# Fitting a helical minibinder to an NTF2 family protein

Our starting design was a helical minibinder of 81 residues, modelled with its third helix lying against a nuclear transport factor 2 (NTF2) family protein from Bacteroidota.

Target sequence: MKLKYALIPLIGLFYSCQTEADDTSSIDAFEKNSATVMAYLNGFQKESLDYDALFSENAIMLNTKIGATIDSIPIADIKLMDQAEWDLYDFEILGEINLLPGVNSKTKKVDGSVRYYGTWRTTKAATDSTPEIQTDVRLYESFDFDEAGKIRYQQFYGDLTASDNILEGK

Starting design: QSLLSAFLSRKKSEEEAESYFKSAVDKAAKAGEISEVDAKLMRRLFSKSAKRYWEGRDVTDSAFESFPGFDRDLYRRIARQ

In silico complex, binder last:
């Protein structure tokens, strides 16, 4: 009987701690994950990302452009896409970076995910024969994380096709 | 191996590579071989590539190939040094 009583109180304490830790854990996860998102946002502007530190091995990205597949873009392709973007353009966030905690669609509670709304300036440099071109895009990004605190899923919403067309003179 | 990657591999530091390449571009601009606008572009593209190289990332000639109108003969001449 002594073993059963010792286990029962420990199980109850663990359940109670996990319930409070889940609420605190979601806020603590948001704070930690916000640091990861800040590193991503700043690193993208500096054109220097530590993908292995920031993204899970199985990370996926959803692009919302018309004609984009809703299937995942794997991390290796994300690296190539980022390199192509940086070859053509420079990127700058306008204003302060403000991150918001995300809410789980099933539980309706904070779940450690991170939401970002902001304005991105993209610049195509001038040449001798072409002017500098800039676009300012209001962008929403959402970031979901794995248990290690790495980005597992990333989405972008914004008028990205119009920006691309302006930058390329279409 | 790209031409730019080969050039960077011959330099001992990012600072040395920056100094050498940008000085050569500045000399060419002063001599009238390249416009100041295109010289600014070449220096900017090189800075990105040098940063990538010293971060251990792959470097190709693609950044210089993505911009129409820059003088590829000047780029190649400098990068071959």

Every structure and every effect on binding here came from computation, with nothing measured by experiment.

At one end of that helix, binder Ser35, Val37 and Asp38 met the target loop spanning Ala125 to Asp128. Further along, binder Arg44, Lys48 and Arg52 formed salt bridges with an acidic patch made of target Glu47, Asp87 and Asp90. This design was our first running best, and all swaps were made in the binder.

## Variant 1

We began in helix 3 with p.Asp38Asn and p.Leu41Asn. Asp38 had hydrogen-bonded to the backbone of target Asp128, close to its negative charge, while Leu41 grazed the same loop.

The pair was predicted to improve binding and became the running best. Asn38 hydrogen-bonded to target Asp128, and Asn41 to the backbone of target Ala126. Less repulsion and a new polar contact probably outweighed the loss of binder Arg52's salt bridge to target Glu47 and binder Ser62's hydrogen bond to target Asp87.

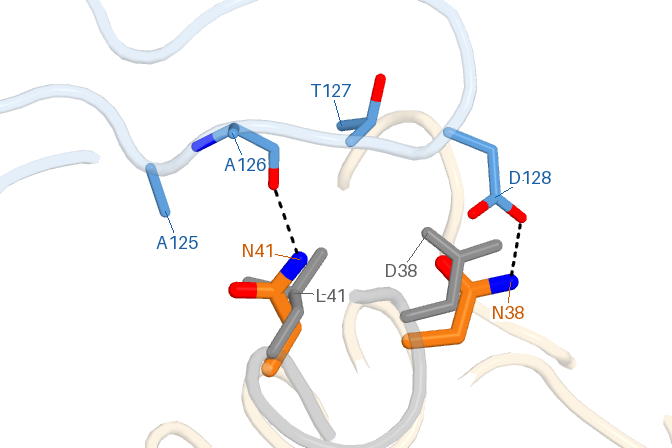
The swaps p.Asp38Asn and p.Leu41Asn, with old side chains in gray, new ones in orange and target Ala125 to Asp128 in blue. Each close-up shows one of several predicted models, with close polar atoms joined by dashes; the text follows the consensus of the predictions, so the two can differ.

## Variant 2

Next came p.Asn38Tyr, p.Leu45Lys and p.Pro68Ala. In helix 3, Asn38 had bonded to target Asp128 and Leu45 had brushed target Asp87; Pro68, in a loop, just reached target Thr127.

The variant ranked far lower and could not be placed reliably on the target. Tyrosine may have been too bulky to replace asparagine, though no swap was tested alone.

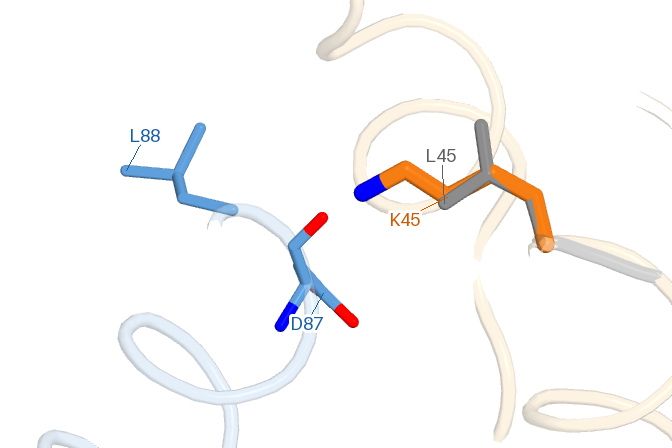
The swap p.Leu45Lys, laid onto the earlier pose, with target Asp87 and Leu88.

## Variant 3

Around the start of helix 3, p.Ser35Asn and p.Val37Gln replaced a hydrogen-bond partner of target Asp128 and a side chain resting on target Thr127.

This design was predicted to bind much worse, and its position was uncertain. Perhaps the longer amides fitted poorly so close to the target loop.

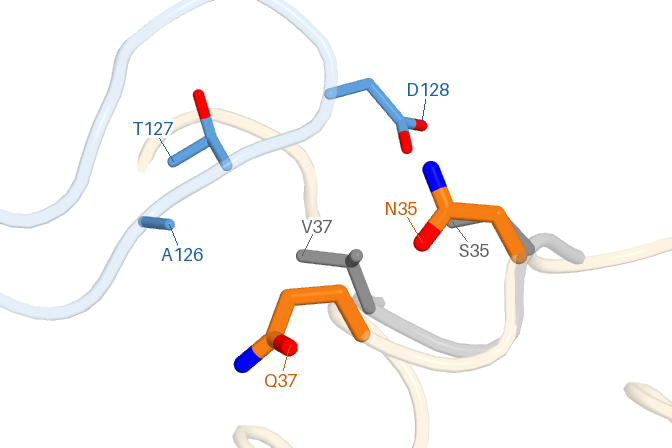
The swaps p.Val37Gln and p.Ser35Asn, laid onto the earlier pose, with target Ala126 to Asp128.

## Variant 4

Helix 3 then received p.Leu45Pro, p.Arg52Ala and p.Glu55Lys. Leu45 had skimmed target Asp87, Arg52 had bridged to that aspartate and leaned on target Gln83, and Glu55 had hydrogen-bonded to target Ser48.

The swaps were predicted to weaken binding greatly, leaving no dependable arrangement. Proline tends to break helices and alanine cannot form a salt bridge, so either could have contributed, as could the charge reversal.

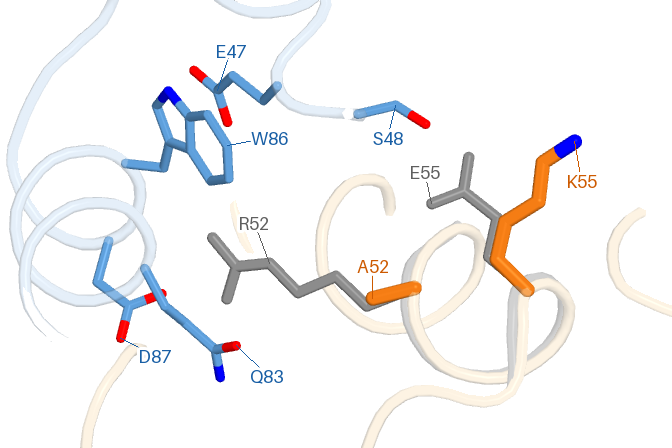
The swaps p.Arg52Ala and p.Glu55Lys, laid onto the earlier pose, with target Glu47, Ser48, Gln83 and Asp87.

## Variant 5

Here the swaps were p.Val37Ile, p.Leu45Met and p.Arg57Lys. Val37 had rested on target Thr127, Leu45 had brushed target Asp87, and loop residue Arg57 had hydrogen-bonded to the backbone of target Glu47.

The result was expected to be a much weaker binder. No trustworthy complex emerged, and the contacts did not explain why such conservative changes cost so much.

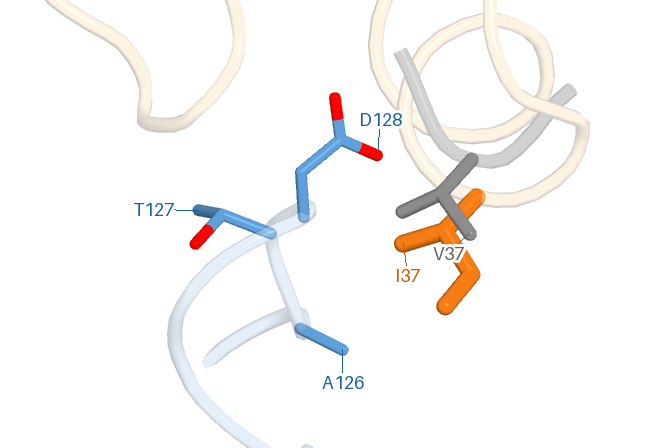
The swap p.Val37Ile beside target Ala126 to Asp128.

## Variant 6

This variant combined p.Val37Asn, p.Asn41Met and p.Lys48Asn in helix 3. Val37 and Asn41 had contacted target Thr127 and Ala126. Lys48 had bridged target Glu47 and Asp90 while bonding to the target backbone at Trp86 and Tyr89.

It ranked far below the running best, without a clear placement. A short, neutral asparagine probably could not maintain the lysine's network, and methionine lacked Asn41's hydrogen-bonding amide.

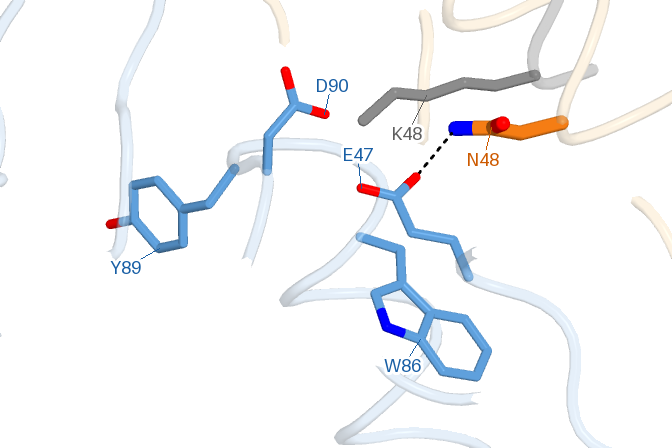
The swap p.Lys48Asn among target Glu47, Trp86, Tyr89 and Asp90.

## Variant 7

Then came p.Glu55Ala in helix 3, with p.Asp58His and p.Phe67Leu in loops. Glu55 had bonded to target Ser48, while Asp58 and Phe67 lightly touched target Gln83 and Thr127, respectively.

Together they were predicted to impair binding severely, and the binder's position was unresolved. Losing the bond to the target serine was one possible cause.

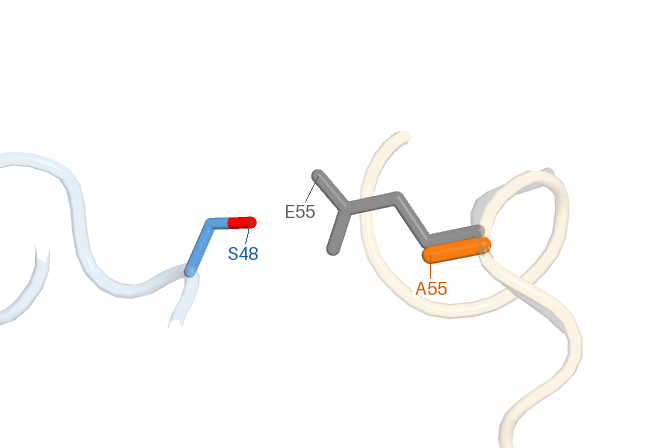
The swap p.Glu55Ala, laid onto the earlier pose, with target Ser48.

## Variant 8

The swaps p.Val37Ala, p.Lys48Trp and p.Arg57Met altered the contact with target Thr127, the lysine between target Glu47 and Asp90, and a bond to target Glu47's backbone.

Much worse binding was predicted, with no reliable docking. A bulky, uncharged ring was probably a poor substitute for lysine between acidic groups.

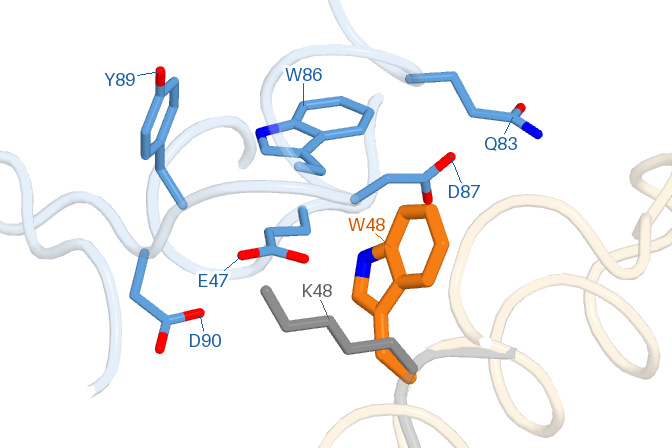
The swap p.Lys48Trp, laid onto the earlier pose, with target Glu47, Trp86, Tyr89 and Asp90.

## Variant 9

Now consider p.Val37Ile, p.Phe67Leu and p.Ala79Met. Val37 had sat against target Thr127, which Phe67 only grazed; Ala79, in helix 5, had no lasting target contact.

This variant was expected to be a stronger binder and became the running best. Ile37 stayed against target Thr127, neither Leu67 nor Met79 steadily touched the target, and binder Arg52 regained its bridge to target Glu47. A subtle repositioning may have helped. Both Ile37 and Leu67 had appeared in much lower-ranked variants, so their companion swaps apparently mattered.

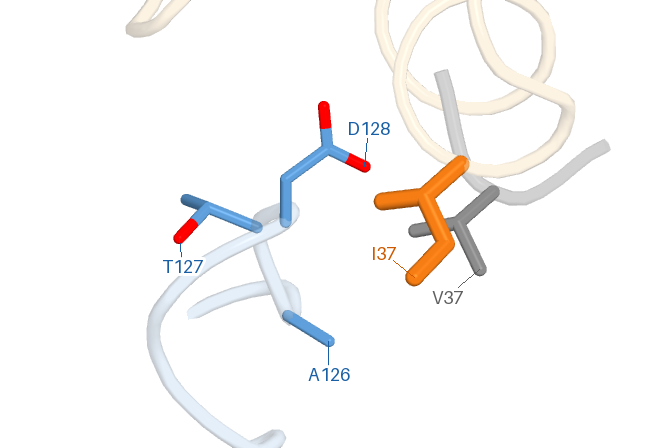
The swap p.Val37Ile next to target Ala126, Thr127 and Asp128.

## Variant 10

The next set was p.Ser9Glu, p.Ser49Lys and p.Arg57Asn. Neither Ser9 in helix 1 nor Ser49 in helix 3 had a regular target partner; Arg57 had bonded to target Glu47's backbone.

The set was predicted to strengthen binding greatly, and all three swaps joined the running best. Lys49 formed a salt bridge with target Asp87, Asn57 hydrogen-bonded to target Lys79, and Glu9 made no persistent contact. The added positive charge plausibly complemented the acidic patch, while a neutral amide suited the target lysine.

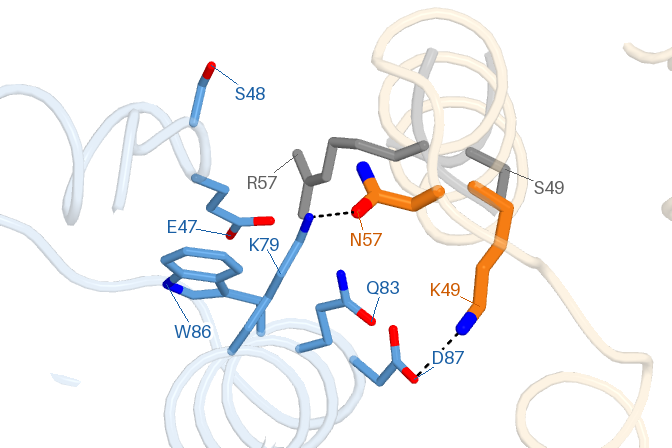
The swaps p.Arg57Asn and p.Ser49Lys with target Glu47, Lys79 and Asp87.

## Variant 11

Within helix 3, p.Glu36Pro and p.Phe46Gly changed residues that had no consistent contact with the target.

The design ranked far lower, and its placement was unreliable. Interface contacts offered no explanation, but glycine may have loosened the helix or removed internal support, and proline may have constrained its start.

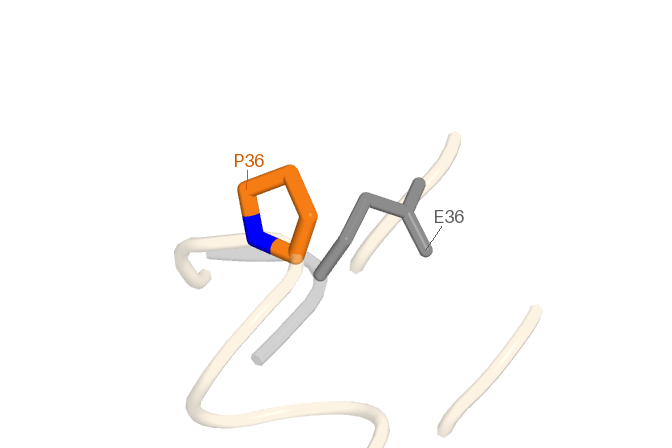
The swap p.Glu36Pro, laid onto the earlier pose, with no target residue near enough to draw.

## Variant 12

Also in helix 3 came p.Asn38His, p.Arg44His and p.Lys48Glu. Asn38 had bonded to target Asp128, Arg44 had paired with target Asp90, and Lys48 with target Glu47 and Asp90.

The variant was predicted to bind far worse. It sat differently, with His38 against target Leu88 and bonded to target Glu168, Glu48 against target Leu80, and His44 just reaching that leucine. Removing positive charges and adding a negative one probably made the acidic patch inhospitable.

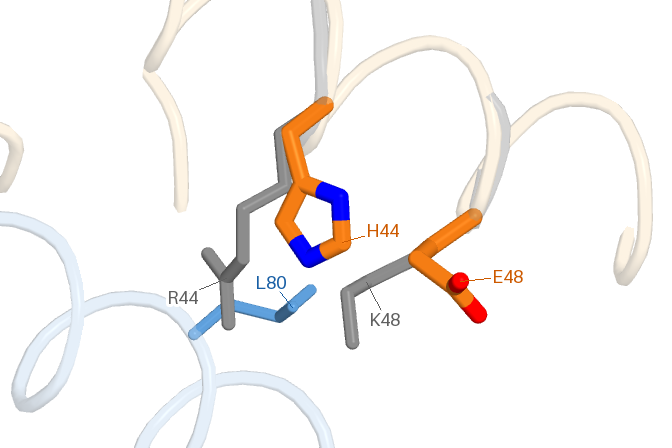
The swaps p.Lys48Glu and p.Arg44His near target Leu80, with the old binder laid onto the new pose.

## Variant 13

The swaps p.Lys11Arg and p.Thr60Ser lay in loops, and p.Arg43Lys in helix 3. None of the old residues had engaged the target steadily.

The variant ranked about the same, so the running best stayed. The new residues found no steady partners either, and their similar chemistry probably disturbed little.

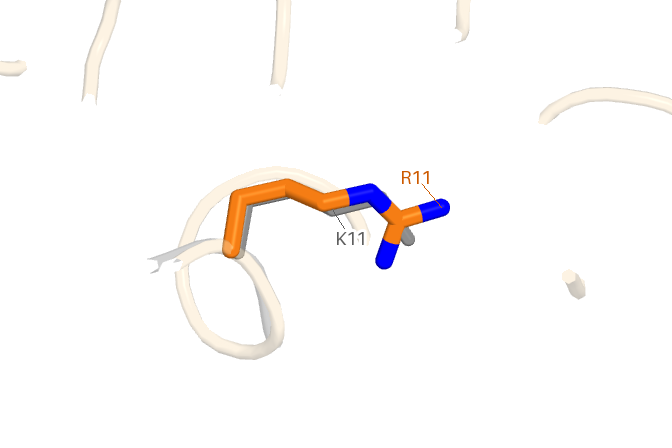
The swap p.Lys11Arg, with no target residue close enough to show.

## Variant 14

We turned next to p.Asn38Asp, p.Arg52Gln and p.Glu55Asp. Asn38 and Glu55 had bonded to target Asp128 and Ser48, while Arg52 bridged target Glu47 and Asp87 and lay against target Gln83.

These swaps were predicted to impair binding sharply. Asp55 and Gln52 still met target Ser48 and Gln83, and binder Lys51 gained contact with that serine. However, the arginine's salt bridges vanished and Asp38 again faced target Asp128's like charge, suggesting an electrostatic cost at both sites.

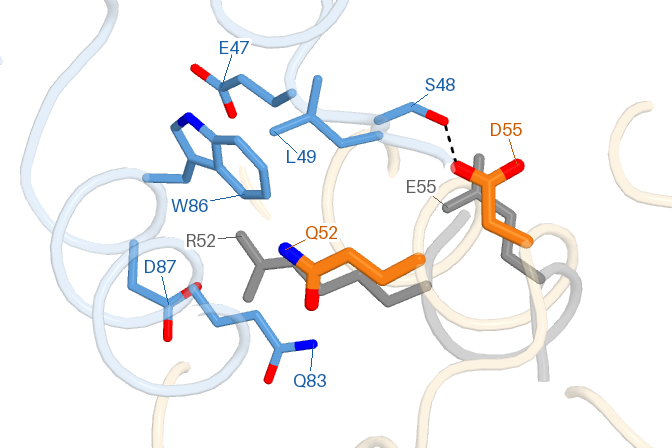
The swaps p.Arg52Gln and p.Glu55Asp with target Glu47, Ser48, Gln83 and Asp87.

## Variant 15

With p.Asn41Arg and p.Arg52Thr, helix 3 changed where it had bonded to target Ala126's backbone and where it had bridged target Glu47 and Asp87.

This was expected to be a far weaker binder, and no convincing complex appeared. Threonine could not supply those bridges, and arginine may have crowded the target loop.

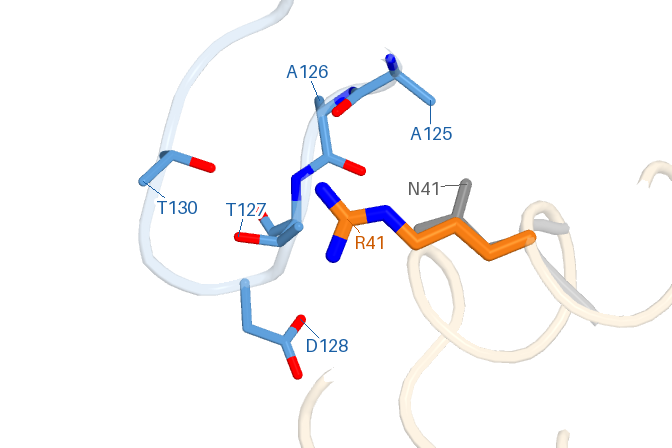
The swap p.Asn41Arg, laid onto the earlier pose, with target Ala125 to Asp128 and Thr130.

## Variant 16

Here p.Ser35Gly, p.Lys51Ala and p.Pro68Asp came together. Ser35 had bonded to target Asp128, Lys51 in helix 3 to target Lys46's backbone, and Pro68 by now rested on target Thr127.

The variant ranked much lower, with its orientation in doubt. Lost hydrogen bonds, looser loops or an added acid near target Asp128 could each have contributed.

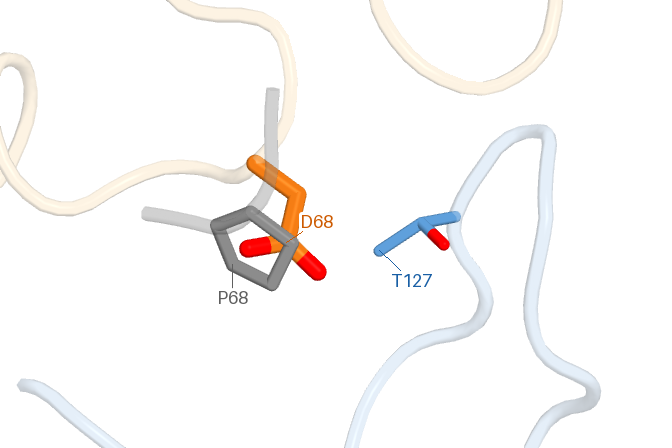
The swap p.Pro68Asp beside target Thr127.

## What this target wanted

The overall best was variant 10, predicted to bind far better than the start. It carried p.Ser9Glu, p.Val37Ile, p.Asp38Asn, p.Leu41Asn, p.Ser49Lys, p.Arg57Asn, p.Phe67Leu and p.Ala79Met.

Final design: QSLLSAFLERKKSEEEAESYFKSAVDKAAKAGEISEINAKNMRRLFSKKAKRYWEGNDVTDSAFESLPGFDRDLYRRIMRQ

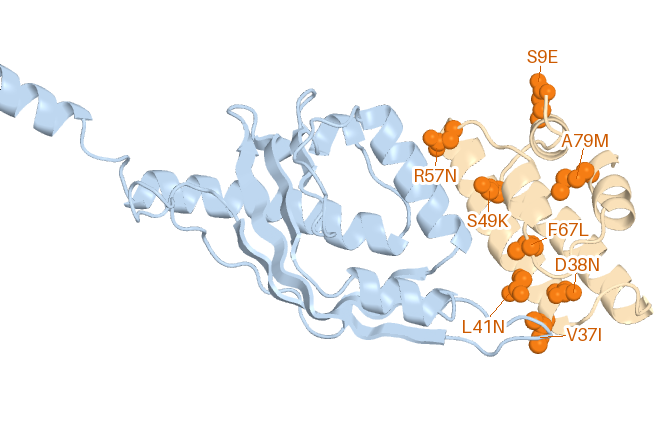
The final complex, with the target pale blue, the binder pale orange and side chains that differ from the start as orange spheres.

Because swaps always came in groups, preferences at single positions remained inferences. Above all, the predictions favored long, positive side chains along helix 3, with binder Arg44, Lys48, Lys49 and Arg52 facing target Glu47, Asp87 and Asp90.

At the target loop, they favored compact, neutral hydrogen-bonding groups, namely binder Ser35, Asn38 and Asn41, with nonpolar Ile37 and Pro68 against target Thr127. At the other end, binder Lys51, Glu55 and Asn57 supplied hydrogen bonds to target Lys46, Ser48 and Lys79. Between them, binder Leu45 and Ala63 lay against target Asp87.

The predictions argued against an acid near target Asp128, bulky replacements at binder positions 38 and 41, loss of positive charge at binder positions 44, 48 or 52, and proline or glycine in the helix that carried the interface.